# Side-chain changes in a nanobody modeled against a TfoX N-terminal domain

## The covered surface

The binder, a 122-residue nanobody, covers a surface of a bacterial TfoX N-terminal domain-containing protein formed largely by strands and their adjoining loops. This surface mixes exposed aromatic rings and methionines with basic side chains. All structures and binding outcomes here are computational predictions, and none has been measured by experiment.

Target sequence: MAVSSSFQVLVLDQLSRAIERIRARPMFGGVGIYSGDLFFALIADDTVYFKADESTRPEFEARGMGPFRPFGEEGGTMQYYQLPEDLLEDPEALRPWAEKAIAIARRSKAKRPSRRRGA

Starting binder sequence: QVQLQESGGGLVQAGGSLRLSCAASGTSISSGILGWYRQAPGKERELVAGILDYGYNDYADSVKGRFTISRDNAKNTVYLQMNSLKPEDTAVYYCAVRVEVPDRPGESEVYWGQGTQVTVSS

Residues are numbered sequentially along each chain, not by an antibody scheme. At the start, binder I33, Y37, A96, R98 and V110 gather around target F71, while CDR2 faces target F39, K51, M78 and Y80. Every change is in the binder, and each variant is built on and compared with the reference, meaning the best design so far.

## Acidic residues facing target K51 and F28

D58E, in CDR2, is favored by the calculation. Binder D58 forms a salt bridge with target K51, rests against Q79 and hydrogen-bonds to its backbone. Glutamate keeps the salt bridge and the packing but gives up the hydrogen bond, while binder Y37 gains contact with target G76. The longer side chain may let the charges pair with less constraint on neighboring residues. This variant becomes the reference.

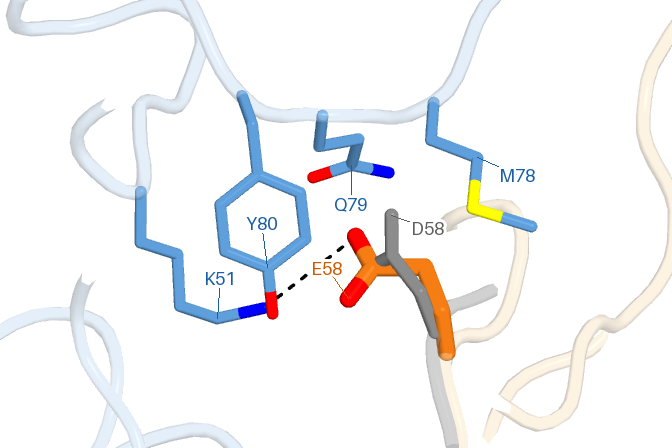
D58E beside target K51, M78, Q79 and Y80, with the old side chain gray, the new one orange and target residues blue, as in all close-ups. These views use one predicted model apiece and draw its polar contacts as dashes; the discussion ignores those that don't recur across predictions.

E100Q, in CDR3, is expected to give a weaker binder. Binder E100 lies against target F28, and with glutamine the complex cannot be placed reliably. The change removes a charge while preserving size, which suggests an electrostatic role, although E100 has no salt bridge to the target to account for it. Glutamate stays.

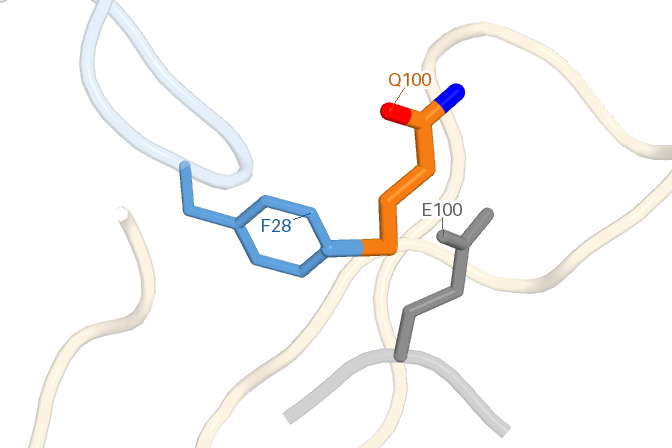
E100Q next to target F28.

## CDR1 and CDR3 around target F28 and F71

The calculation favors S31N+V99T+E107Y. In CDR1, binder S31 only grazes target F28, whereas N31 makes a backbone-to-backbone hydrogen bond with it. In CDR3, position 99 stays at the fringe of F28, and Y107 lays its ring against target A2, where glutamate had no stable partner.

The binder also shifts. Its I33 reaches target F68, E58 reaches M78, and Y56 trades a hydrogen bond to K51 for one to the F39 backbone, while binder E100 and S108 stop packing against F28. The gain cannot be assigned to any one change, and all three enter the reference.

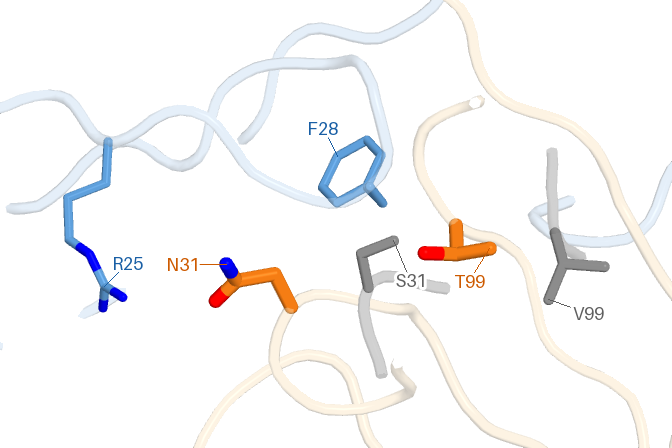
S31N+V99T with target R25 and F28.

G32A, in CDR1, is strongly disfavored by the calculation. Binder G32 makes only glancing contact with target F28, yet adding a methyl group leaves the model without a dependable binding position. The loop may need a backbone conformation accessible to glycine, or may have no room for a side chain. Glycine is retained.

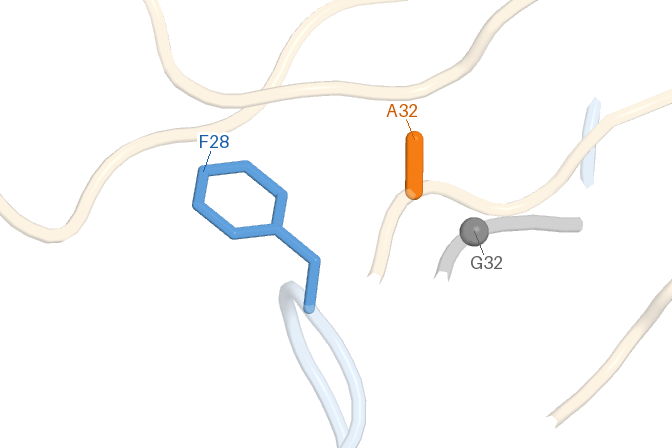
G32A near target F28.

L34F+A96G+G106F is expected to be a much weaker binder and is set aside. In the reference, L34 of CDR1 skims target F71 and M78. In CDR3, A96 sits against F71, and G106 passes lightly over target M1, A2, V3 and G29. The variant has no well-defined bound arrangement. Crowding by either new ring, or loss of the alanine methyl beside F71, could be responsible.

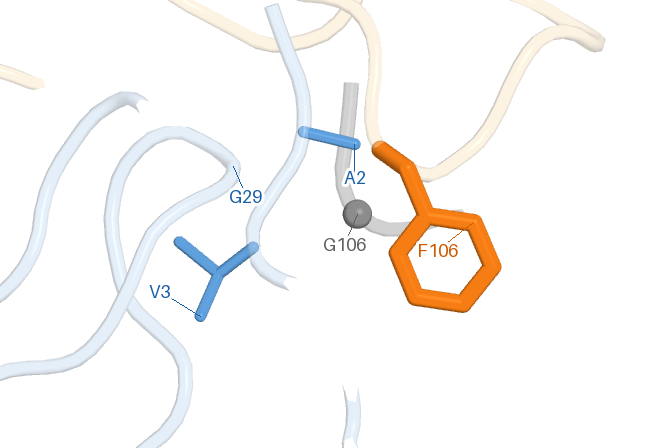
G106F near target A2, V3 and G29, with the variant laid onto the earlier design's pose.

For R98I, in CDR3, the expectation is much weaker binding. Binder R98 forms a salt bridge with target D45, hydrogen-bonds to the P70 backbone and lies along F71. Isoleucine is hydrophobic but lacks arginine's reach, charge and hydrogen-bond donors, which plausibly explains why no reliable complex emerges. Arginine remains in the reference.

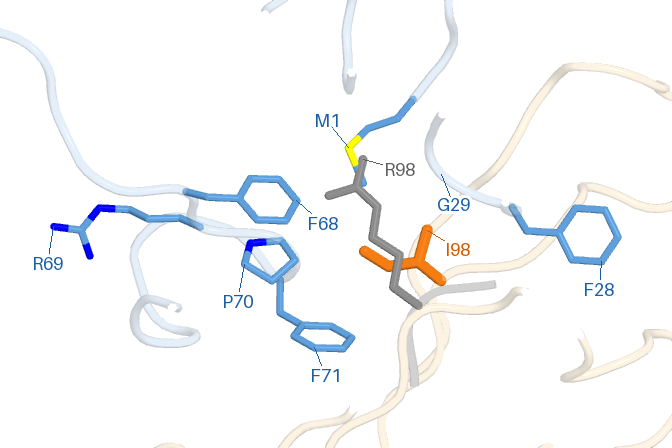
R98I among target M1, F28, G29, F68, R69, P70 and F71.

## Contacts spanning the three binder loops

D53S+Y107D+V110S is heavily disfavored by the calculation and is not kept. Binder D53, in CDR2, hydrogen-bonds to target Y34 and nestles against M27 and F39. In CDR3, Y107 covers target A2 and V110 meets F71. The variant removes a carboxylate and replaces both nonpolar contact surfaces with small polar groups. Its placement is uncertain, and the separate costs are unknown.

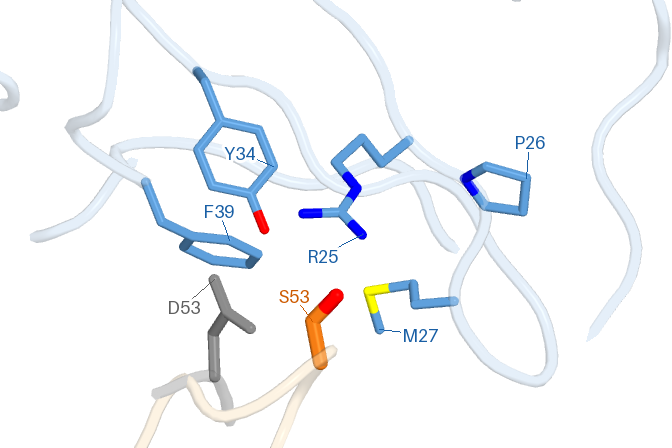
D53S with target R25, P26, M27, Y34 and F39.

With E100W, a weaker binder is expected. Binder E100 now contacts target G29, whereas tryptophan settles against F28. The binder moves, losing the contact of its Y107 with target A2 and a hydrogen bond from its S108 to the F28 backbone. The new aromatic contact apparently fails to repay these losses or, as with glutamine, the missing charge. The reference keeps E100.

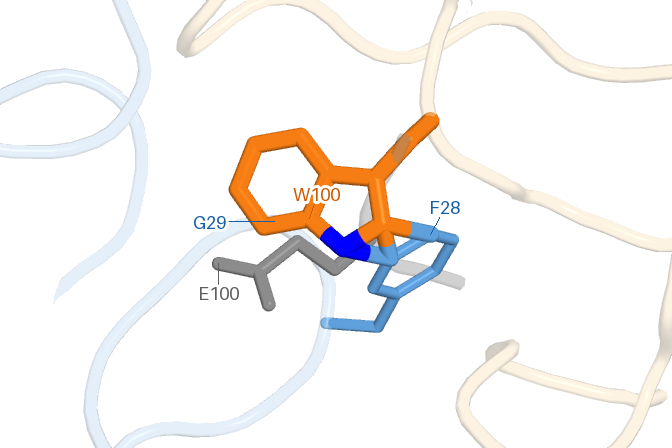
E100W beside target F28 and G29.

The calculation disfavors N31R+I33V+E100L. Binder R31 leans on target F28 without the backbone hydrogen bond made by N31, and L100 also contacts F28 in place of G29. Binder I33 spans target F28, F68, P70, F71 and M78, but the shorter valine holds only F71.

Elsewhere, binder Y54 gains target R25, while D53, Y107 and W112 lose their packing with target F39, A2 and F71, respectively. Thinner coverage of the hydrophobic patch is a plausible cause, though no change is isolated. None is carried forward.

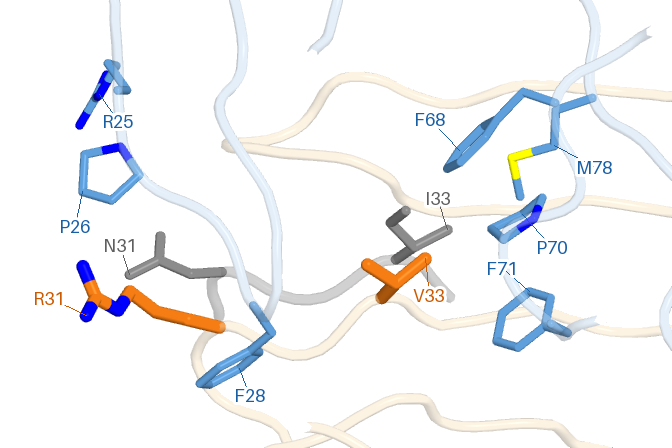
N31R+I33V with target R25, P26, F28, F68, P70, F71 and M78.

## CDR2 and nearby positions, from the target helix to M78

G55L, in CDR2, is expected to weaken binding greatly. Binder G55 just brushes target S108, K109 and R112, around the end of a helix. With leucine, the model finds no convincing way to seat the binder. A side chain here may obstruct close approach or strain the loop, and glycine is kept.

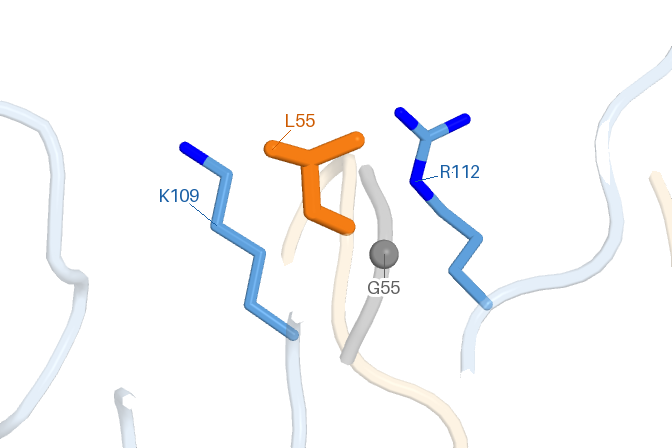
G55L near target K109 and R112, with the variant laid onto the earlier design's pose.

G35L+I51M+G106A is strongly disfavored by the calculation. Each original residue is marginal to the interface: G35 of CDR1 near target F71, I51 of CDR2 near M78, and G106 of CDR3 near the N-terminus and G29. The variant's binding position is unresolved. Filling either glycine site could crowd the complex, and methionine could alter the support of CDR2, but these effects cannot be separated. The reference is unchanged.

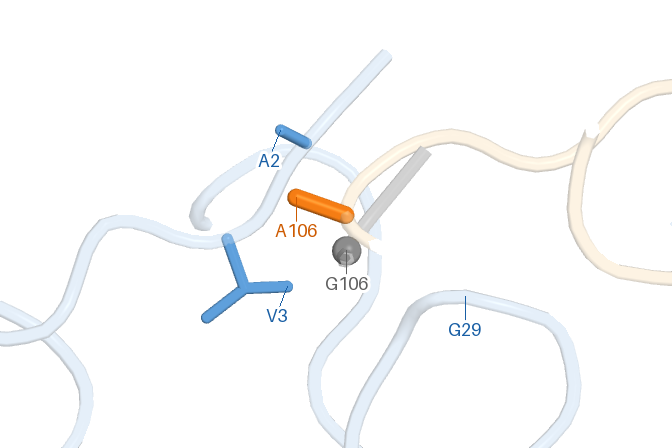
G106A near target A2, V3 and G29, with the variant laid onto the earlier design's pose.

L52I, in CDR2, is expected to make a much stronger binder. In the reference, binder L52 contacts target F39, M78 and Y80. Isoleucine keeps these and also engages F68. Binder D53 gains packing against target Y34, and binder G55 and Y56 form hydrogen bonds to the backbones of target A110 and A105, respectively.

The contact of binder Y37 with target G76 is lost, as is the hydrogen bond from binder S108 to F28. Because the two side chains are isomers, the gain probably comes from shape: branching nearer the backbone may fit this aromatic patch better and seat CDR2 against the helix. I52 joins the reference.

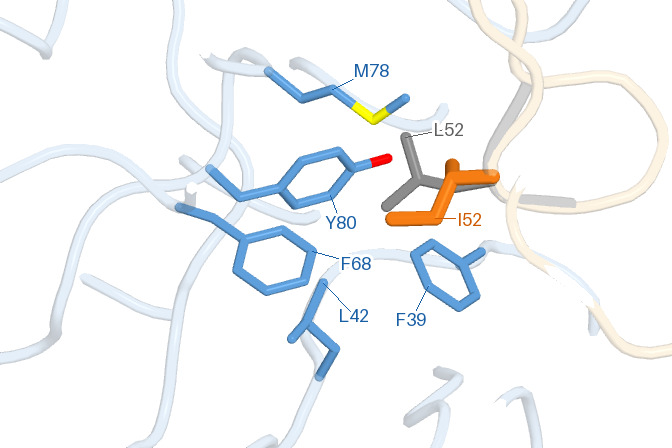
L52I among target F39, L42, F68, M78 and Y80.

## Packing beside target F28 and the end of the helix

The calculation strongly disfavors I33L, in CDR1. Leucine retains target P70 and F71 but loses the contacts isoleucine makes with F28, F68 and M78. Although binder Y54 gains target R25, CDR2 loses its hydrogen bonds to A105 and A110 and the packing of D53 against Y34. Together with the valine-containing variant, this suggests that both the length and the branching of isoleucine matter. I33 stays.

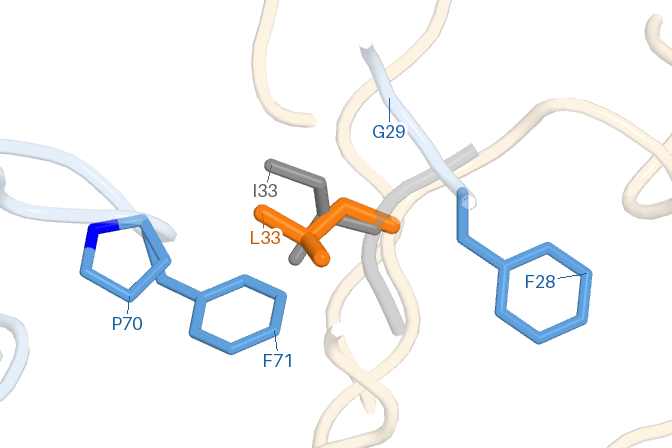
I33L with target F28, G29, P70 and F71, with the old binder laid onto the new pose.

T99V, which restores the starting CDR3 residue, is expected to bind much more weakly. Binder T99 only skirts target F28 and G29, and valine has no lasting target contact. So small a difference in contacts does not explain the outcome. The two residues are similar in shape, so the threonine hydroxyl may help organize the loop. Threonine is retained.

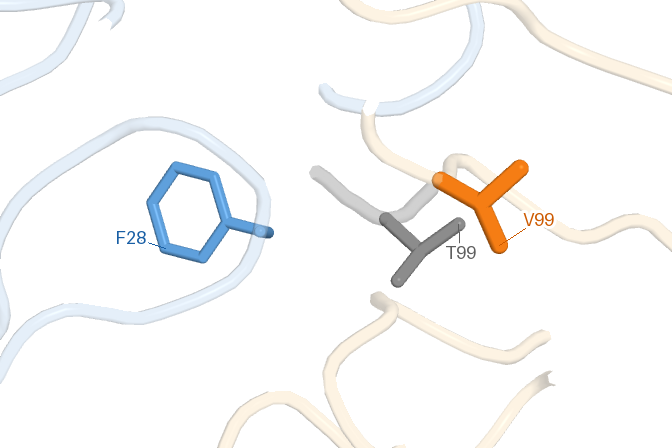
T99V near target F28.

G55A, in CDR2, is disfavored by the calculation. Alanine preserves the backbone hydrogen bond to target A110 and adds contact with K109, while binder Y56 gains target S108. These extra contacts do not account for the decline. As with leucine, a side chain may strain a turn suited to glycine, which remains in place.

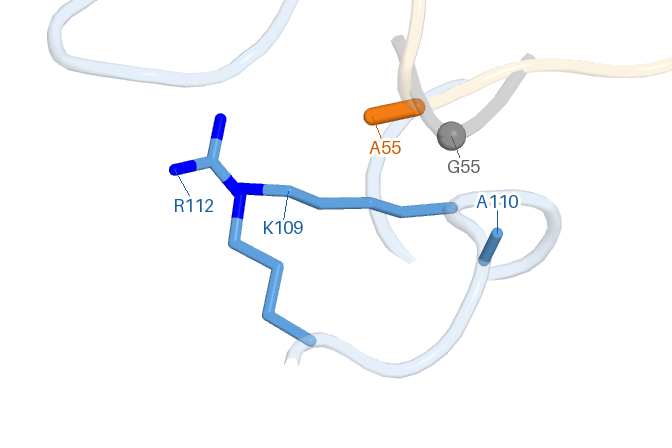
G55A beside target K109, A110 and R112.

## Charged residues facing target R25 and P70

A much weaker binder is expected from D53V+R98W+Y107S, which is discarded. In the reference, D53 of CDR2 forms a salt bridge with target R25, hydrogen-bonds to Y34 and contacts M27 and F39. In CDR3, R98 lies along target F28, P70 and F71 and hydrogen-bonds to the P70 backbone, while Y107 meets A2. The variant yields no trustworthy complex. Valine cannot replace the polar bonds, tryptophan lacks arginine's flexibility and serine offers no ring, so any of the changes could contribute.

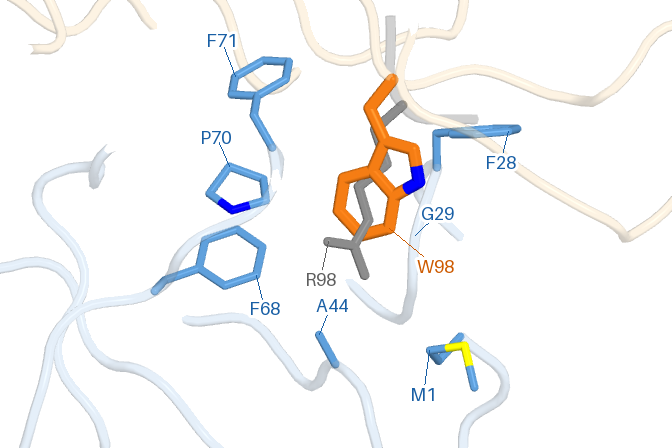
R98W among target M1, F28, G29, A44, F68, P70 and F71.

## The complete interface

The best design overall carries S31N+L52I+D58E+V99T+E107Y. It is expected to be a much stronger binder than the starting design, and its interface is modeled with confidence.

Final binder sequence: QVQLQESGGGLVQAGGSLRLSCAASGTSISNGILGWYRQAPGKERELVAGIIDYGYNEYADSVKGRFTISRDNAKNTVYLQMNSLKPEDTAVYYCAVRTEVPDRPGYSEVYWGQGTQVTVSS

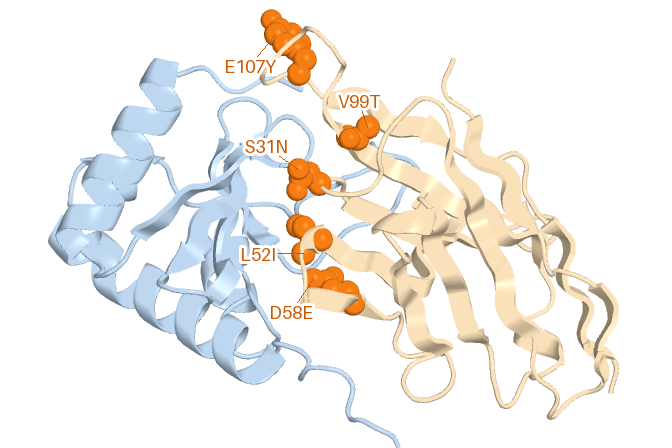
The whole final complex, with the target pale blue, the binder pale orange and side chains that differ from the start as orange spheres.

The predictions favor closely fitted hydrophobic side chains over target F28, F39, F68, P70, F71, M78 and Y80. Isoleucine is preferred to leucine at binder positions 33 and 52, and binder Y37, A96, V110 and W112 surround F71. At position 98, the predictions favor arginine, which both lies along these rings and bonds to the P70 backbone.

Around this patch, the favored design pairs binder E58 with target K51 and binder D53 with target R25 and Y34. Binder N31 bonds to target R25 and the F28 backbone, G55 and Y56 hold the end of the helix, and G106, Y107 and S108 line the target's N-terminus. Support for N31, D53, G106 and Y107 comes only from combined changes, whereas single changes support threonine at 99 and glutamate at 100.

The predictions argue against adding side chains at binder G32 or G55, removing the hydroxyl of T99, or replacing E100 with the neutral residues tried. On this surface they favor shape and loop fit over added bulk, even where a larger side chain makes a new contact.